# Designing a minibinder against a strand surface of peptide deformylase

The binder covers a patch of β-strands on peptide deformylase from Bacillaceae, the enzyme that removes the formyl group from newly made proteins. The patch mixes small and hydrophobic residues with polar ones and offers exposed backbone. The 64-residue starting design lays its first helix across the strands and runs the following loop along one edge.

Target sequence: MAVKPVFKFHHPVLKTVCDDIETFDQELLLIAQDMRDTLANYKNGVGLAAPQIGITKRIILIRDQIIVNPVISGAIGEQTVKEGCLSYPGIERQVKRPLSVLVTGRDEHGEEFVSTFKGIEAAIACHEVDHLNGICKVGERTKRVSKTRNKKKKKGA

Starting binder: EVREVFERLIKFLEKLQGPKYGRRYRPGEFMDDIREDYGDQFSPEDLEEYEELKERFRELFRRR

The predicted pose of the binder on its target:
């Protein structure tokens, strides 16, 4: 049980497409606990993916739920969410996500389940699954956030 | 296919009280749990939709 370093942008592990977990053993349970301990170390951390701590396996944590081999099996609606990422400190980006998702996967003991998420949790699920595919939308294009500039919005100029 | 059936379920549940987000369901018992959670709210039309969705989900999970 340990808090692990969270790898930051530019580290190649964040660009890795992760492998499925095939064996549900004690090592998996230790990884799951390390992810929980690591996320808990961040005051406002709400999700984590295993590659962020150097594990190239398909394991995510959404709030308090470990999901192994997660698949977003259904999606409906659309929202825009201001997302941050522990691997890109100080950066936030508006990202389009489904409003609601159905996620299938297994727990750390190998039991299959389905869950639904809406709003922020749906966005967290998509964000963490992106990490398993070597993707982080927070890091694609970042406009410096200005506290005094009006209107910005033009697009990522 | 699978995504379309799940999206139809989400729309159905949102019409009622909305899904119990974050709850874990076992795939083979998923629709039975939905009936337990929401069945007292079904109109006759809701019951028909539920039974169709239940059959579609059973077919999908059987193929897995």
């Amino acid at each position: 049980m340990a808090v692990k370093p969270v790898f930051k942008f530019h580290h190649p592990v964040l660009k890795t497409v992760c492998d499925d977990i095939e064996t549900f053993d004690q090592e998996l349970l230790l990884i799951a606990q390390d992810m929980r301990d690591t996320l808990a170390n961040y005051k406002n951390g709400v999700g984590l993916a295993a590659p962020q701590i150097g594990i190239t396996k398909r394991i995510i944590l959404i709030r308090d739920q470990i999901i192994v081999n997660p698949v977003i099996s259904g999606a409906i609606g659309e929202q825009t969410v201001k997302e941050g990422c522990l691997s890109y400190p100080g950066i936030e980006r508006q990202v389009k996500r489904p409003l609601s998702v159905l996620v299938t996967g297994r727990d750390e003991h190998g039991e299959e389940f389905v869950s639904t998420f809406k709003g922020i949790e749906a966005a967290i699920a998509c964000h963490e699954v992106d990490h398993l595919n070597g993707i982080c939308k927070v890091g694609e294009r970042t406009k410096r956030v200005s506290k005094t500039r009006n209107k910005k919005k033009k697009k990522g100029a | 296919e699978v995504r379309e059936v799940f999206e139809r379920l989400i729309k159905f549940l949102e019409k009622l009280q909305g899904p119990k987000y974050g709850r874990r369901y076992r795939p083979g018992e998923f629709m039975d749990d939905i009936r337990e959670d929401y069945g007292d709210q079904f109109s006759p039309e809701d019951l028909e939709e539920y039974e169709e969705l239940k059959e579609r989900f059973r077919e999908l999970f059987r193929r897995r």

All structures and binding changes here are computed from modelled interfaces, not measured. Each variant is compared with the parent sequence, the best design up to that point. Edits are always in the binder, and residues numbered 65 or higher belong to the target.

## 1. F6W and G22K

Binder F6, in helix 1, rests on target S73, G74 and L102, while loop residue G22 hydrogen-bonds through its backbone to Q65 and T116. Changing them to tryptophan and lysine is strongly disfavored by the calculation. No reliable pose emerges. Both edits add bulk close to the target, so either could cause crowding.

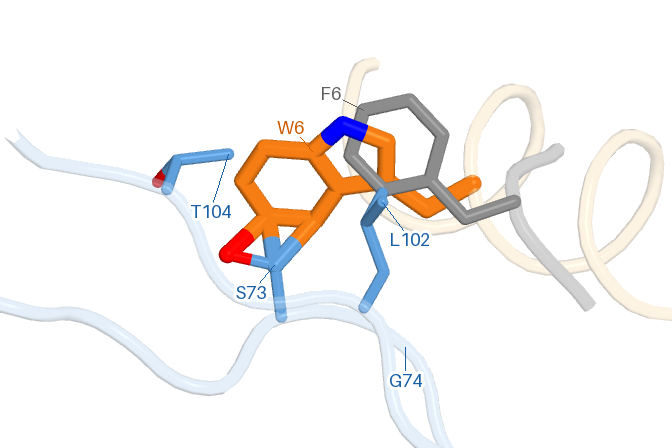
F6W near target S73, G74 and L102, with the old side chain in gray, the new one in orange and target residues in blue. Dashes in these pictures mark polar contacts in a single prediction; the description keeps to bonds found in a majority of the models.

## 2. E7Q and Y21W

E7 in helix 1 only grazes target A75 and I76. Y21 in the loop hydrogen-bonds to S100 and lies against T116, F117 and K118. With glutamine and tryptophan in their places, computed binding goes up, and both edits are carried forward. Q7 bonds to the A75 backbone, and W21 covers all four of the tyrosine's partners without the S100 hydrogen bond. The broader ring may compensate, though either edit could explain the gain.

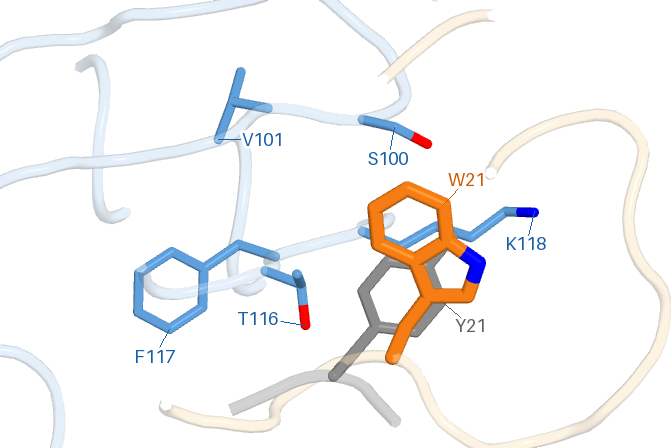
Y21W beside target S100, T116, F117 and K118.

## 3. E14L and R23E

Helix residue E14 touches target I76, hydrogen-bonds to S100 and forms a salt bridge with K118. Loop residue R23 binds T116 through its backbone. The predicted effect of the two edits is strongly negative, and the binder cannot be placed with confidence. Leucine cannot supply E14's polar bonds, a plausible cause, but the charge reversal at 23 may also contribute.

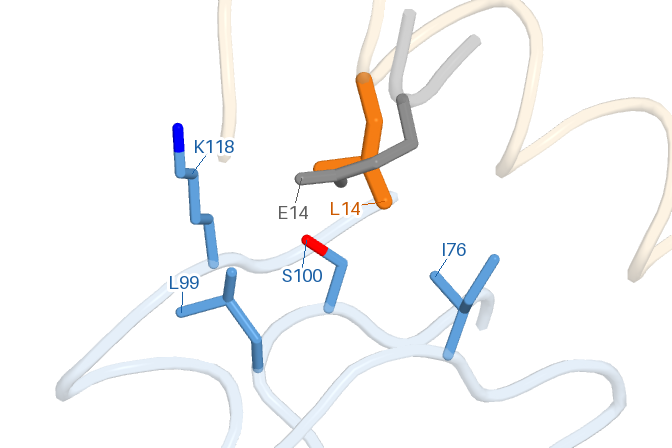
E14L with target I76, L99, S100 and K118.

## 4. Q7E and M31F

Q7 hydrogen-bonds to the backbone of target A75, whereas M31 in helix 2 has no lasting target contact. This variant is expected to hurt binding and is set aside. Neither new residue holds onto the target, although binder R26 gains a salt bridge with E111. The lost A75 bond may matter, or the phenylalanine may disturb the binder's own packing.

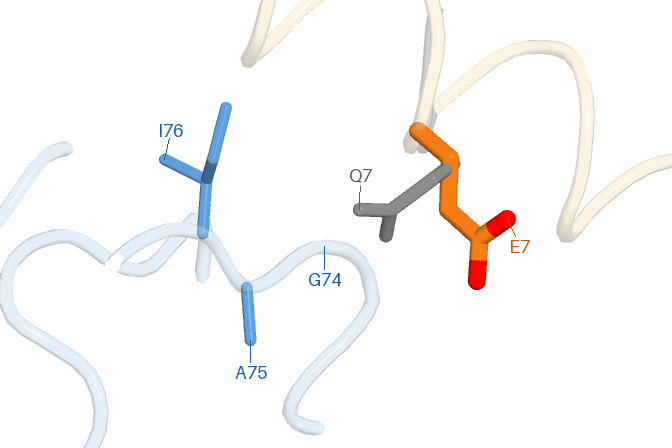
Q7E next to target G74, A75 and I76.

## 5. R23V

R23 holds target T116 through backbone hydrogen bonds alone. Valine here is predicted to be beneficial and joins the parent sequence. Those bonds persist, and binder K20 adds another to T116. Because β-branched residues favor extended backbones, valine probably helps the loop lie like a strand against the target.

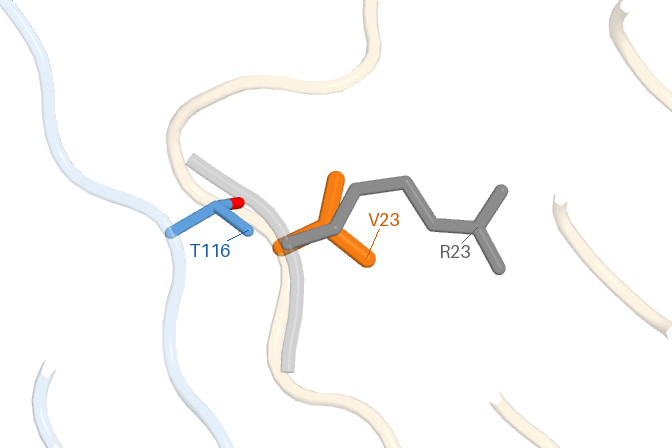
R23V alongside target T116.

## 6. W21V and R26L

W21 spreads over target S100, T116, F117 and K118, while R26, later in the loop, just brushes E112 and F113. Computed binding goes down sharply with this pair, leaving no dependable pose. Valine is much too small to replace the indole's surface, which makes W21V the likelier cause.

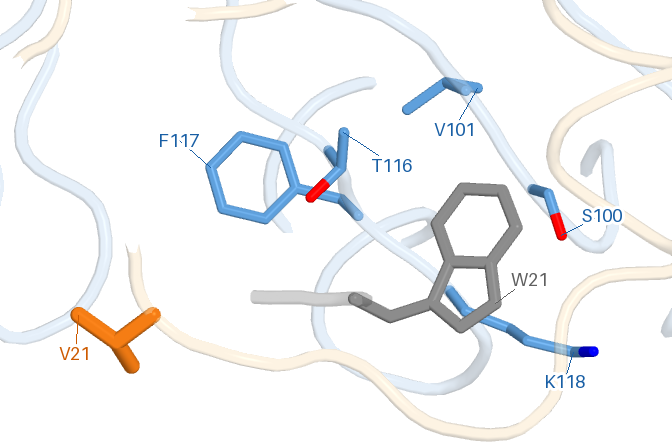
W21V near target S100, T116, F117 and K118, with the variant laid onto the earlier design's pose.

## 7. W21M, R24V, F30I and F61W

W21 covers the target around F117. Loop residue R24 lies on Q65 and F113 and hydrogen-bonds to Q65 and the I66 backbone. F30 in helix 2 touches V114, and F61 in helix 3 touches E112. The calculation heavily disfavors the four edits together, and the placement becomes uncertain. Three contacting side chains shrink while another grows, so no single cause stands out.

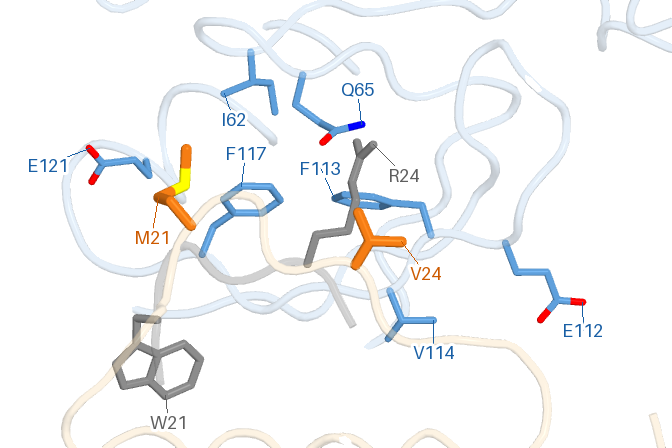
R24V and W21M with target Q65, F113, V114 and F117.

## 8. K20D, R24K and R26L

In the loop, K20 makes a backbone bond to target T116, R24 engages Q65, I66 and F113, and R26 skims E112 and F113. These edits are predicted to be highly deleterious, with no convincing complex. Lysine lacks arginine's flat, multi-donor tip, and the other two edits make the loop less positive near the acidic E111 and E112. Either change could be costly.

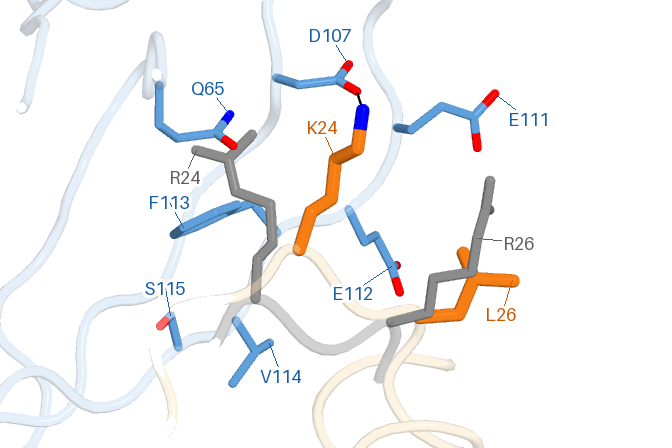
R24K and R26L near target Q65, E111, E112 and F113.

## 9. F6Q

F6 now sits against target S73 and T104. Replacing it with glutamine alone has a large negative predicted effect. Q6 hydrogen-bonds to S73 and contacts S73 and L102, while binder G22 loses a backbone bond to T116. An exposed hydrogen bond appears to be a poor trade for the phenyl ring's nonpolar surface.

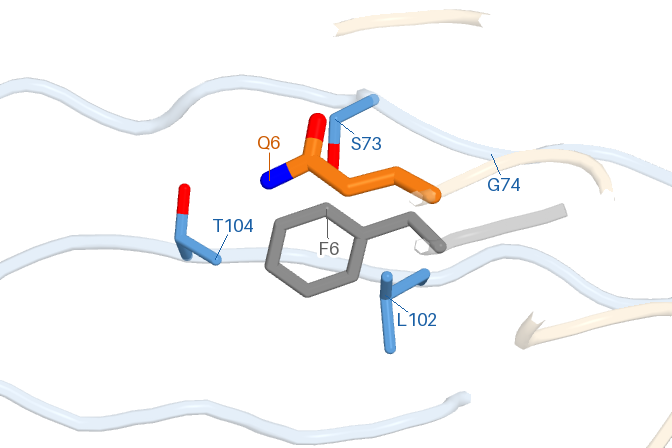
F6Q with target S73, G74, L102 and T104.

## 10. V2D, I10L and F12L

All three positions are in helix 1. I10 sits centrally on target G74, A75, I76, S100, V101 and L102, while V2 and F12 make no steady contact. The calculation favors this variant, which becomes the parent sequence. L10 keeps all six partners and also reaches T116, and binder Q7 settles onto G74 and I76. E14 loses its K118 salt bridge, so that pairing seems dispensable. Leucine may fit better and suits a helix, but D2 and L12, still off the target, could help through the fold.

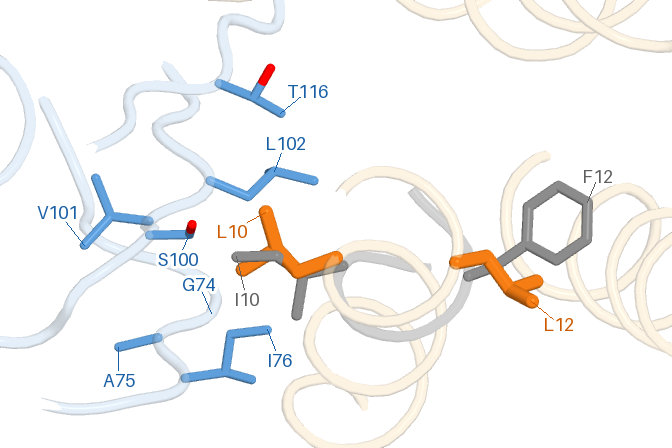
I10L and F12L, shown with target G74, I76, L102 and T116.

## 11. Q7E, L9I, R24M and F61M

Q7 lies along target G74, A75 and I76 and bonds to the A75 backbone, and L9, also in helix 1, grazes L102. R24 engages Q65, I66 and F113, and F61 rests on T104 and V114. The set is expected to help, and all four edits are kept.

E7 retains the glutamine's contacts this time, so glutamate is tolerated despite variant 4. M24 lies on Q65 and F113 without hydrogen bonds, I9 is off the target, and M61 keeps only T104. Binder L13 now reaches T116, and F30 reaches L102. Better nonpolar packing may explain the gain, but no edit is isolated.

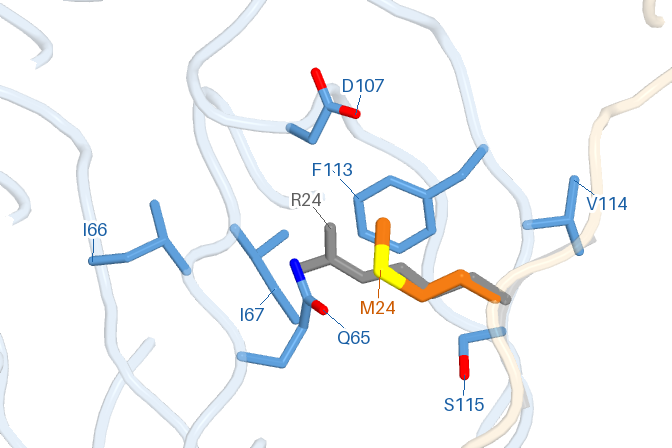
R24M near target Q65, I66 and F113.

## 12. M24R and R35Y

M24 rests against target Q65 and F113, and R35 in helix 2 has no stable target contact. With arginine at 24 and tyrosine at 35, computed binding goes down, so the parent sequence stands. R24 recovers its bonds to Q65 and I66, Y35 stays off the target, and binder F57 loses V114. The bonds may not repay the cost of taking a charged group out of water, though R35Y could also be responsible.

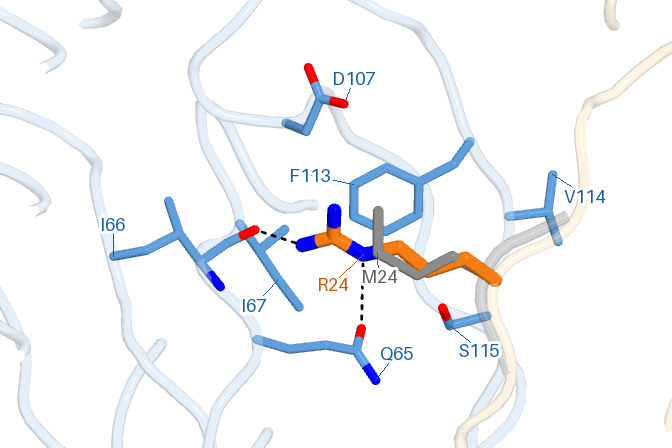
M24R beside target Q65, I66 and F113.

## 13. K11R, W21F, Y25H and R26I

K11 in helix 1 leans on target I76. In the loop, W21 covers the F117 region, Y25 pairs backbone to backbone with V114, and R26 forms a salt bridge with E111. The combination is predicted to be strongly deleterious. The binder shifts, and none of the new residues keeps a steady contact. Weakening several loop anchors at once probably explains the move.

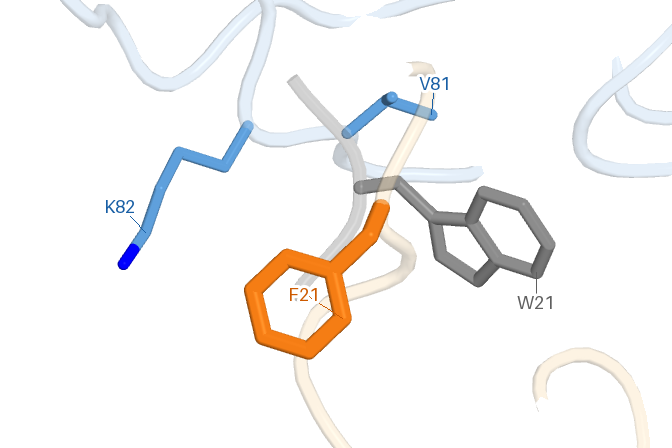
W21F with target V81 and K82, the old binder laid onto the new pose.

## 14. L10A, K20R, M24Q and F30K

L10 fills the middle of the interface, K20 lightly touches target T116, M24 lies on Q65 and F113, and F30 covers L102, V114 and T116. The predicted effect is severely negative, and no trustworthy pose remains. Alanine likely leaves a cavity, while lysine at 30 brings charge to a largely nonpolar spot.

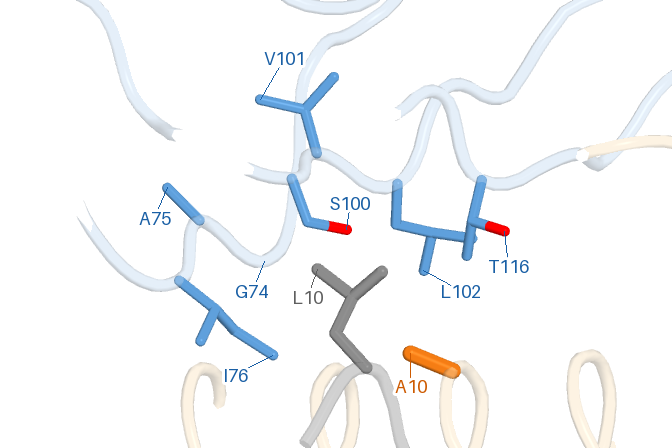
L10A over target G74, I76, V101 and L102.

## 15. E1S, M24R and E51R

E1 at the N-terminus and E51 in helix 3 make no lasting target contact, and M24 touches Q65 and F113. These edits are expected to hurt considerably. R24 keeps both partners and hydrogen-bonds to Q65, while S1 and R51 remain off the target. The contacts do not explain so large a drop. The binder's more positive charge is one possibility.

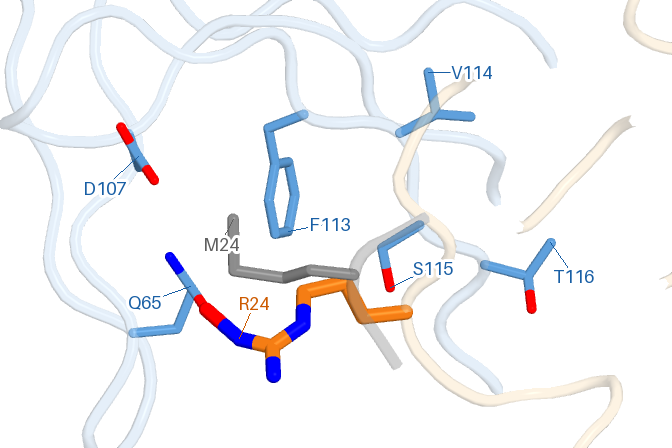
M24R with target Q65, D107 and F113.

## 16. F6L and L10A

F6 lies on target S73 and L102, and L10 spans the strands from G74 to T116. Shrinking both is strongly disfavored by the calculation. L6 keeps the same partners, but A10 reaches only G74 and I76. Binder R3 and E7 also lose their bonds to the I72 and A75 backbones. Hollowing out position 10 probably loosens the helix, although F6L may contribute.

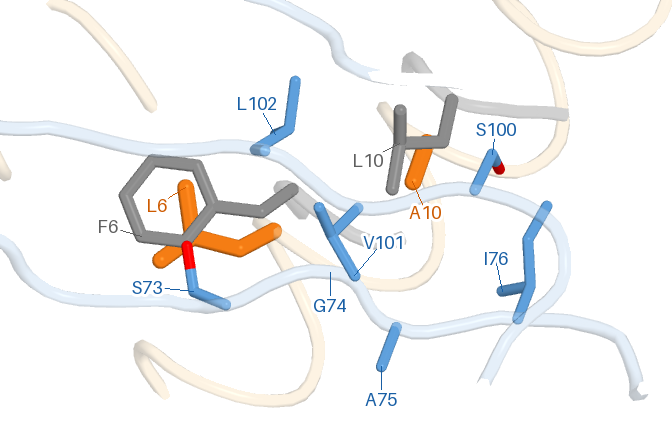
L10A and F6L near target S73, G74, I76 and L102.

## What the predictions favor on this target

The best design is variant 11, with a confidently modelled interface and far better predicted binding than the start. It carries V2D, L9I, I10L, F12L, Y21W, R23V, R24M and F61M, with position 7 back at glutamate.

Final binder: EDREVFERILKLLEKLQGPKWGVMYRPGEFMDDIREDYGDQFSPEDLEEYEELKERFRELMRRR

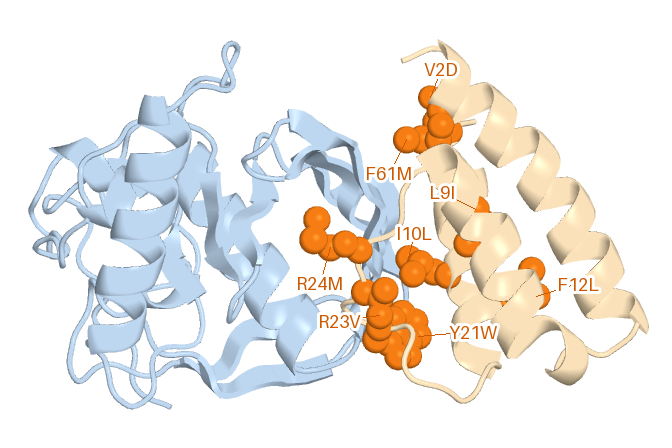
The final complex, with the target in pale blue, the binder in pale orange and side chains that differ from the start as orange spheres.

The predictions favor a nonpolar center: binder F6 over target S73 and L102, leucine at 10 across the strands, and F30 over L102, V114 and T116. Around it, binder R3 and glutamate or glutamine at 7 bond to the target backbone, and E14 bonds to S100.

In the binder loop, they favor tryptophan at 21 against target S100 and T116 to K118, followed by a strand-like stretch in which G22, V23 and Y25 bond through their backbones to T116, S115 and V114. Methionine suits position 24 beside Q65 and F113, and R26 complements E111. Only valine at 23 and phenylalanine at 6 are backed by single edits, so the other preferences are more tentative.

Avoid shrinking binder positions 10 or 21, making 6 or 30 polar, or adding bulk at 6 and 22 together. Trading nonpolar packing for extra hydrogen bonds is not predicted to pay off in these variants.